Q: What surface does this nanobody cover?

A: A helical patch of hydrophobic and charged side chains on Rickettsia conorii acyl-[acyl-carrier-protein]--UDP-N-acetylglucosamine O-acyltransferase, or possibly one domain of it. All structures and binding outcomes here are computed estimates, not measurements.

Q: The target sequence is: MKKLFRSYDTALELEPNEPVIYFNKGNIYFNIEEYELAIKMYNKTIQLNPDDFKAYVNKGIVLGILKKYNLALKAFDAALKLNINDYKAHLNKGLTLEKSGKYDLSLESYNKALELEPNDFETQAQIQAILDMQKAK

The starting binder, our first reference, is: QVQLQESGGGLVQAGGSLRLSCVASGRISSSSVMVWFRQAPGKERKFVAAIKGDSTLYAESVKGRFTISRDNAKNTVHLQMNSLKPEDTAVYYCHSTLFGFLFGYWGKGTQVTVSS

Predicted complex (target, then binder):
Amino acid sequence: MKKLFRSYDTALELEPNEPVIYFNKGNIYFNIEEYELAIKMYNKTIQLNPDDFKAYVNKGIVLGILKKYNLALKAFDAALKLNINDYKAHLNKGLTLEKSGKYDLSLESYNKALELEPNDFETQAQIQAILDMQKAK
Amino acid sequence: QVQLQESGGGLVQAGGSLRLSCVASGRISSSSVMVWFRQAPGKERKFVAAIKGDSTLYAESVKGRFTISRDNAKNTVHLQMNSLKPEDTAVYYCHSTLFGFLFGYWGKGTQVTVSS
Repeated sequence: MKKLFRSYDTALELEPNEPVIYFNKGNIYFNIEEYELAIKMYNKTIQLNPDDFKAYVNKGIVLGILKKYNLALKAFDAALKLNINDYKAHLNKGLTLEKSGKYDLSLESYNKALELEPNDFETQAQIQAILDMQKAK
Repeated sequence: QVQLQESGGGLVQAGGSLRLSCVASGRISSSSVMVWFRQAPGKERKFVAAIKGDSTLYAESVKGRFTISRDNAKNTVHLQMNSLKPEDTAVYYCHSTLFGFLFGYWGKGTQVTVSS
């Protein structure tokens, strides 16, 4: 871990405004569960490249883990404004809406993800779980 | 980090049973989907079964013969395979994503061989 951060820090000494380096550091911070640092790196990525829809998606995912659902939804909506056909954005928006208890909106987002990836059995399982819960009422 | 380890494969005669296990290291929330896939030699990886909470989904080819179950306390998913057929011969993989689908995780697979 320490050697990988040193390599990115060395790269930043040469290219201090390279957004992909901050994006990659963000992913490393996420992987070691340093969520606030991950968000900081994704914010820096967005500052340097505001059109990077993947940084908005990853930021939204981390915000969802932190249970900051409204902020997560804003991040996913920003990603979808840049790329309306982003499968990961629709899927993670659906999951965030489900965690927020907004099940009808969650189903809508999951169905959008399935339109983009029809054989996504993970998304099919997400939908089935909501339907099973609603049937048991 | 999430790591997945499958076990329980082996050689079995047609009509027999096997029970596969997939142990996940790290925390996987109850909102995570756990999936079994299989890949026969020279074929594409195919869906077998999925579980999220108490909800399950099965491929039509295994419905009624295979049962997926989950022990959240041990971060373990099981696949009980009954009435095995030679066409069930494959490497079986477990798969999961952390909440938010940032990274997908695959196990190394466990071989199931069903002799006629």

Numbering runs sequentially along each chain, without an antibody scheme, and every edit is in the binder. What does lysine 52 to tyrosine do in CDR2?

A: This mutant is expected to be a much weaker binder. Lys52 forms a salt bridge with target Glu98 and a hydrogen bond with Gln126. Losing the charge may matter here, but the mutant cannot be placed reliably.

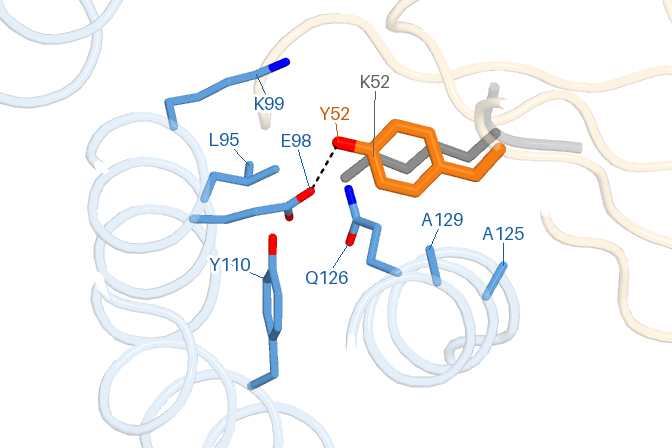
Lysine 52 to tyrosine near target Glu98 and Gln126, with the old side chain gray, the new one orange and target residues blue. The close-ups each come from a single predicted structure, whose polar contacts are dashed; the text follows the consensus of the predictions, so the two can differ.

Q: And leucine 57 to tryptophan, also in CDR2?

A: The calculation strongly disfavors it. Leu57 rests against target Gln124. Tryptophan may be too bulky there, though no dependable pose shows this.

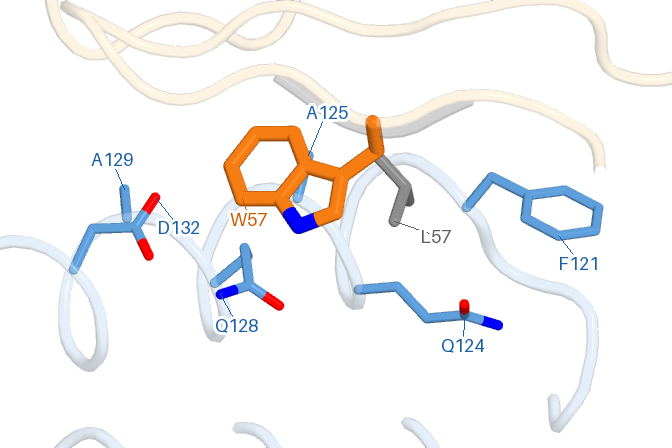
Leucine 57 to tryptophan, overlaid on the earlier pose, near target Gln124.

Q: What about serine 55 to threonine with leucine 57 to aspartate?

A: The pair is expected to hurt badly. Ser55 hydrogen-bonds to target Asp132, which a new aspartate nearby might repel. The mutant's placement is uncertain, and neither edit is isolated.

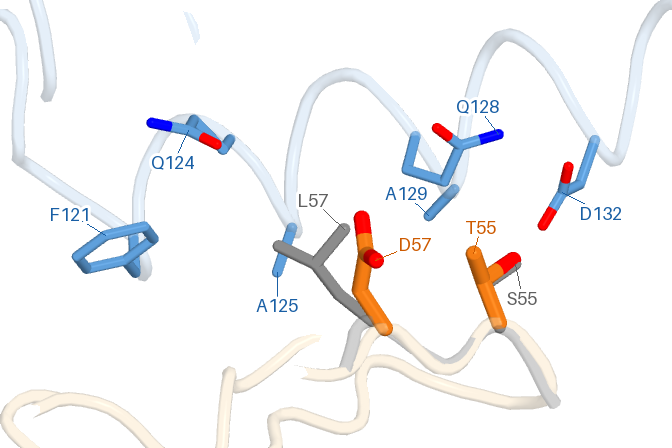
Serine 55 to threonine and leucine 57 to aspartate, overlaid on the earlier pose, near target Gln124 and Asp132.

Q: Serine 32 to aspartate, lysine 52 to tyrosine, leucine 57 to isoleucine and phenylalanine 101 to glycine?

A: By the model, this mutant is far less likely to bind. Ser32 in CDR1 has no stable partner, and Phe101 in CDR3 only grazes target Lys88. Disturbing both CDR2 contacts may contribute, but no clear pose emerges.

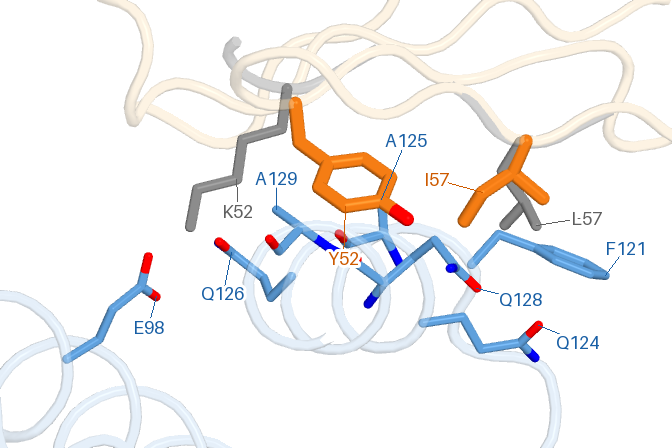
Lysine 52 to tyrosine and leucine 57 to isoleucine, overlaid on the earlier pose, near target Glu98 and Gln124.

Q: How about serine 31 to arginine in CDR1 and leucine 98 to tyrosine in CDR3?

A: Predicted binding is about the same, so the reference stays. Arg31 gives up serine's hydrogen bond to target Lys99, while Tyr98 meets target Ile65 instead of Phe30. Gains and losses may cancel.

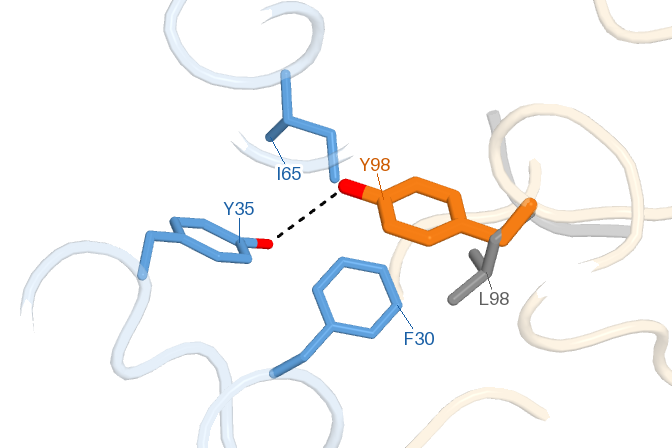
Leucine 98 to tyrosine near target Phe30 and Ile65.

Q: Valine 33 to tyrosine, serine 96 to asparagine, phenylalanine 99 to lysine and leucine 102 to glutamine?

A: Together they are strongly disfavored by the calculation. In CDR3, Phe99 lies against target Ile65 and Leu95, and Leu102 against Phe30, greasy partners that may suit the replacements poorly. Val33 and, faintly, Ser96 touch target Glu122. With four edits and no trustworthy pose, the cause stays open.

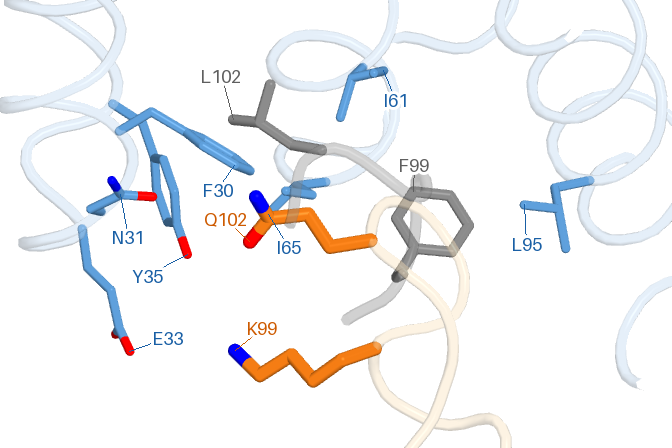
Phenylalanine 99 to lysine and leucine 102 to glutamine near target Phe30, Ile65 and Leu95.

Q: What of leucine 102 to arginine with glycine 104 to serine?

A: This is expected to be a stronger binder and becomes the reference. Arg102 keeps the contact with target Phe30 and adds a hydrogen bond to Asn31, as suits a long side chain with a polar tip. Ser104 makes no lasting contact, but could influence the loop.

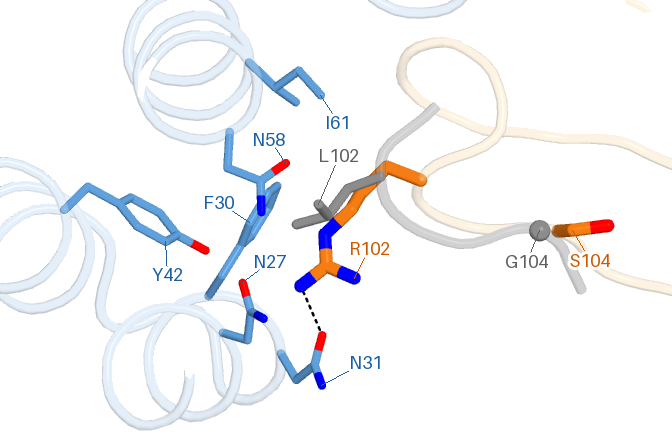
Leucine 102 to arginine and glycine 104 to serine near target Phe30 and Asn31.

Q: Serine 31 to aspartate, lysine 52 to tyrosine, glycine 53 to arginine and phenylalanine 101 to glycine?

A: The set is expected to help, and all four carry forward. Arg53 now makes the salt bridge to target Glu98, while Tyr52 hydrogen-bonds to it and lies along Ala125, Gln126 and Ala129. Asp31 has no steady partner, and Gly101 sheds packing against target Tyr87, Leu91 and Asp120. Arginine may supply the charge missing from the earlier Tyr52 mutants.

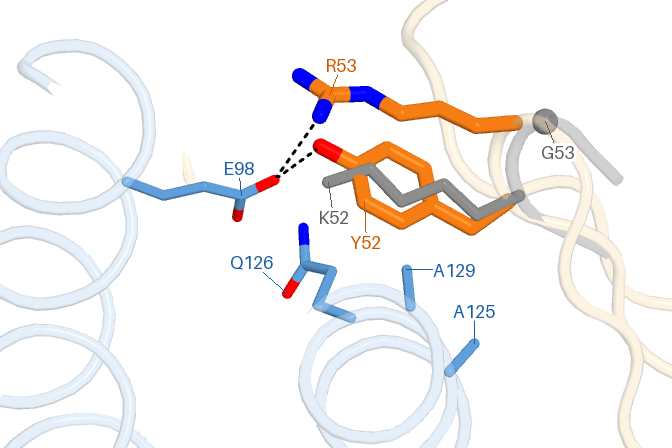
Lysine 52 to tyrosine and glycine 53 to arginine near target Glu98.

Q: What if we revert tyrosine 52 to lysine?

A: The calculation sees little difference, and Tyr52 stays. Lysine regains its bonds to target Glu98 and Gln126. Tyrosine alone therefore seems not to explain the preceding gain.

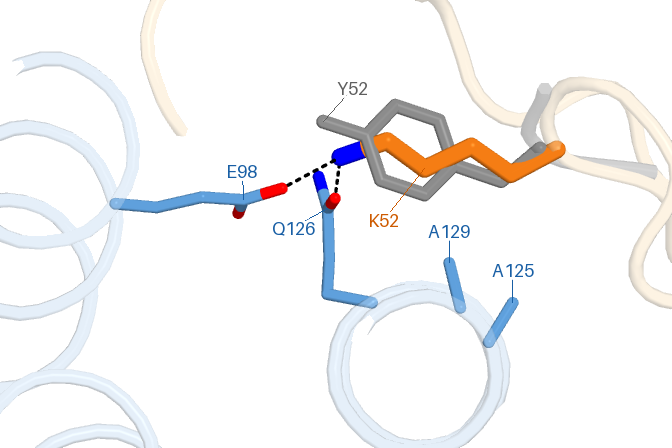
Tyrosine 52 to lysine near target Glu98 and Gln126.

Q: Arginine 27 to glutamine in CDR1, with glycine 100 to aspartate in CDR3?

A: A much weaker binder is expected. Gln27 loses a salt bridge to target Glu33 and a hydrogen bond to Tyr35. Asp100 puts a charge against hydrophobic target Phe30 and Ile61, whereas glycine only brushes the surface. Either could be costly.

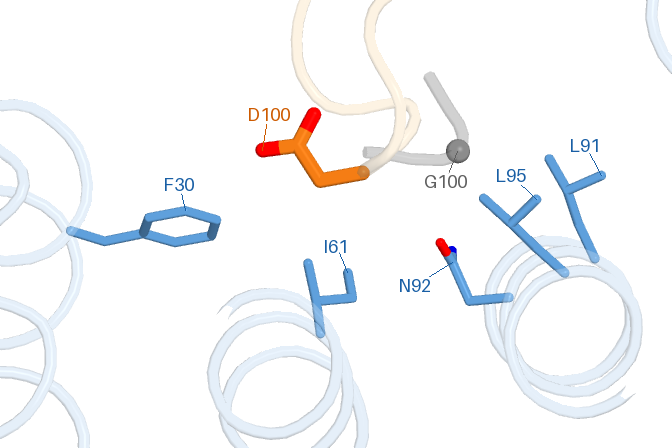
Glycine 100 to aspartate near target Phe30 and Ile61.

Q: And valine 33 to tryptophan, in CDR1?

A: Binding is far less likely, by the model. Val33 sits against target Glu122 and Gln126, perhaps leaving no room for a double ring. The mutant has no reliable pose.

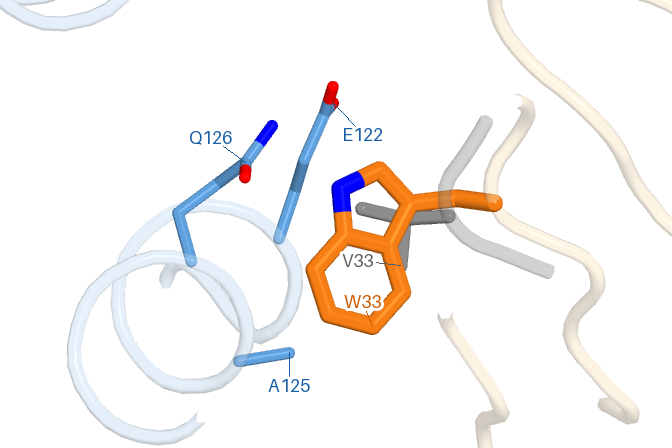
Valine 33 to tryptophan near target Glu122 and Gln126.

Q: Valine 33 to lysine with leucine 57 to valine?

A: These are expected to hurt greatly. Lys33 keeps valine's partners without forming a salt bridge to target Glu122. The shorter Val57 retains target Ala125 but loses Gln124 and Gln128. An unpaired charge or thinner packing could be responsible.

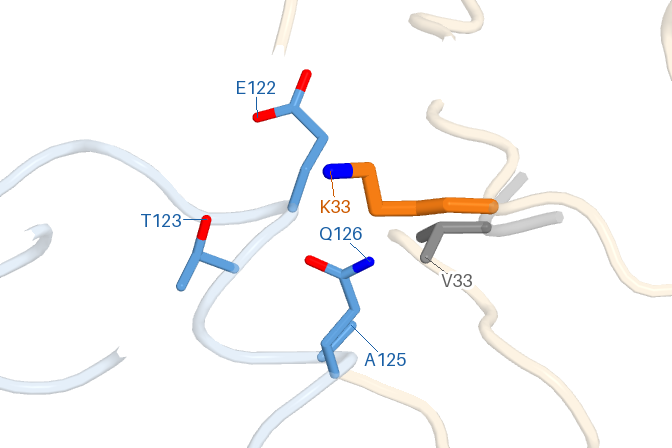
Valine 33 to lysine near target Glu122 and Gln126.

Q: How does tyrosine 52 to arginine fare?

A: It is expected to be roughly neutral, leaving the reference unchanged. A salt bridge replaces the hydrogen bond to target Glu98, and packing against Gln126 and Ala129 persists.

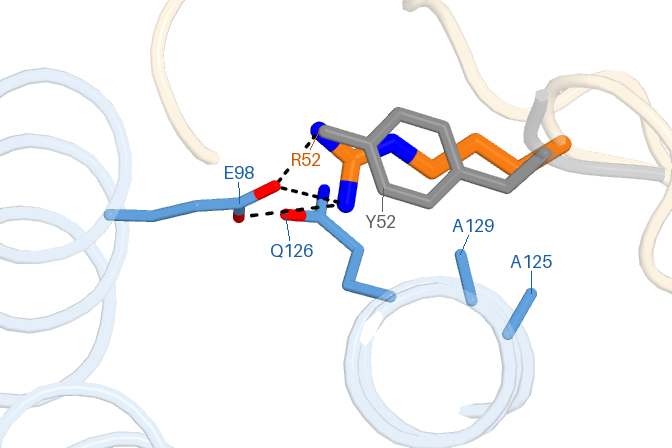
Tyrosine 52 to arginine near target Glu98 and Ala129.

Q: Threonine 97 to serine, in CDR3?

A: The calculation favors it, making this the new reference. Ser97 keeps a hydrogen bond to target Glu122 but loses threonine's packing and backbone bond there. Elsewhere, Asp31 gains a salt bridge to target Lys99, and the Phe99 backbone bonds to target Asn92. Removing a methyl group may let the loops settle differently.

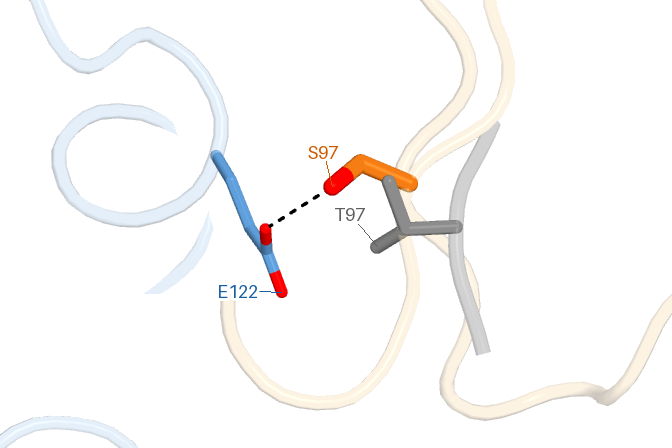
Threonine 97 to serine beside target Glu122.

Q: Arginine 53 to asparagine with arginine 102 to lysine?

A: This is expected to be a far weaker binder. Asn53 loses the salt bridge to target Glu98, and Lys102 still touches target Phe30 but drops the bond to Asn31. Their separate costs are unknown.

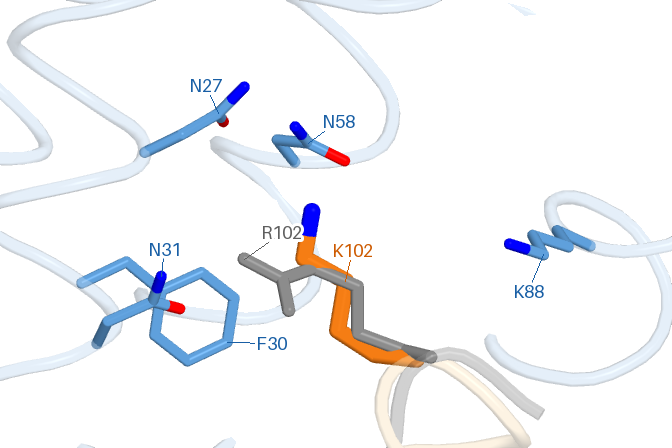
Arginine 102 to lysine near target Phe30 and Asn31.

Q: What about glycine 100 to alanine?

A: It is expected to hurt. Alanine gains packing against target Tyr87, Lys88 and Leu91 but loses glycine's backbone hydrogen bond to Glu122. The loop may need glycine's flexibility.

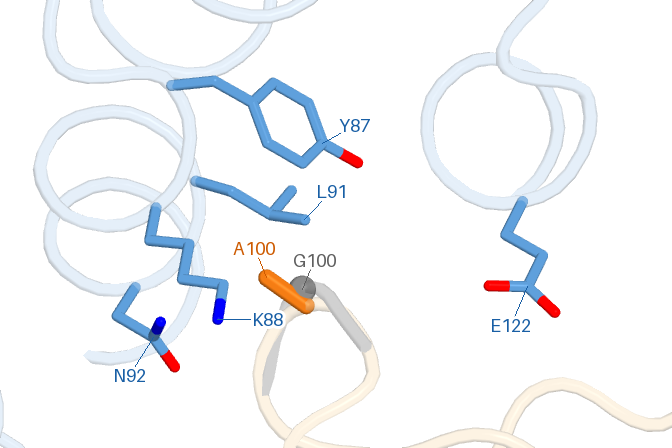
Glycine 100 to alanine near target Tyr87, Leu91 and Glu122.

Q: Valine 33 to tyrosine, tyrosine 52 to phenylalanine, serine 55 to lysine and glycine 100 to asparagine?

A: The model makes this mutant much less likely to bind. It removes the hydroxyls that bond to target Glu98 and Asp132 and enlarges two residues beside Glu122. Without a credible pose, no single edit can be blamed.

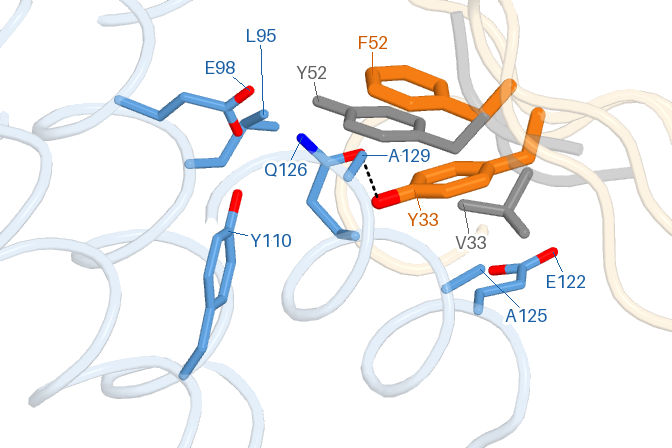
Tyrosine 52 to phenylalanine and valine 33 to tyrosine near target Glu98 and Glu122.

Q: And serine 55 to methionine?

A: It is heavily disfavored by the calculation. Methionine still touches target Gln128 and Ala129 but loses the hydrogen bond to Asp132, suggesting that serine's small, polar side chain matters.

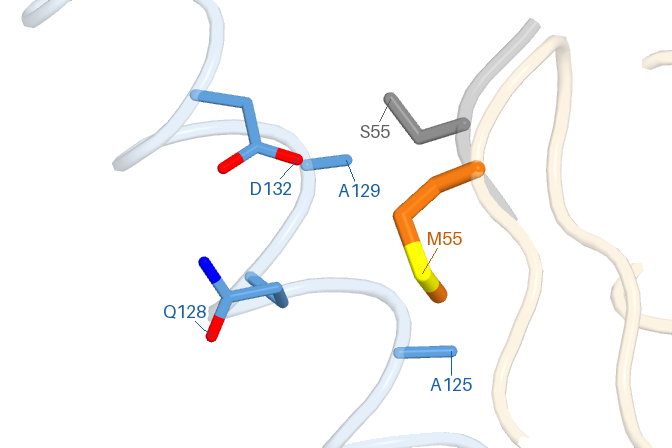
Serine 55 to methionine near target Gln128, Ala129 and Asp132.

Q: Which design comes out best?

A: The reference with Ser97, expected to be a much stronger binder than the start. It also carries Asp31, Tyr52, Arg53, Gly101, Arg102 and Ser104.

Its sequence is: QVQLQESGGGLVQAGGSLRLSCVASGRISSDSVMVWFRQAPGKERKFVAAIYRDSTLYAESVKGRFTISRDNAKNTVHLQMNSLKPEDTAVYYCHSSLFGGRFSYWGKGTQVTVSS

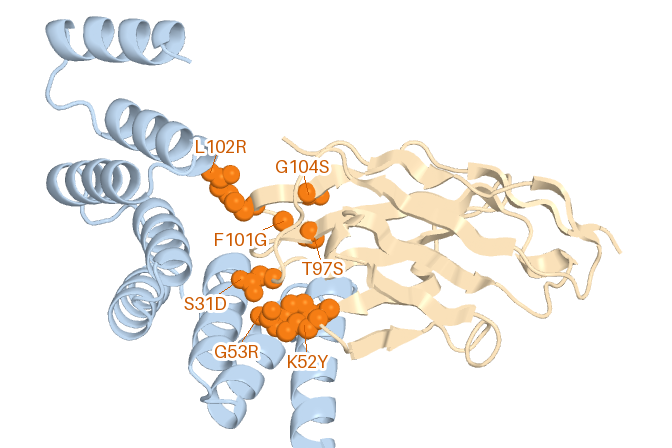
The final complex, with the target pale blue, the binder pale orange and side chains that differ from the start as orange spheres.

Q: So what does this target want from a binder?

A: In CDR2, the predictions favor a positive charge facing target Glu98. With Arg53 present, tyrosine, lysine and arginine serve about equally at binder position 52. They also favor Ser55 bonding to target Asp132, Leu57 against target Gln124 and, in CDR1, a compact Val33. Framework Phe37 and Phe47 cover target Phe121, though no edit tests them.

In CDR3, they favor small residues around target Glu122: Ser97 bonds to it, as do the backbones of Gly100 and Gly101 in the final model. Phe99 covers target Ile61, Ile65 and Leu95, while Arg102 spans target Phe30 and Asn31.

They disfavor bulk at binder positions 33, 55 and 57, and even alanine at 100. Removing the arginines at 27, 53 or 102 also looks risky, although that evidence comes only from combined edits.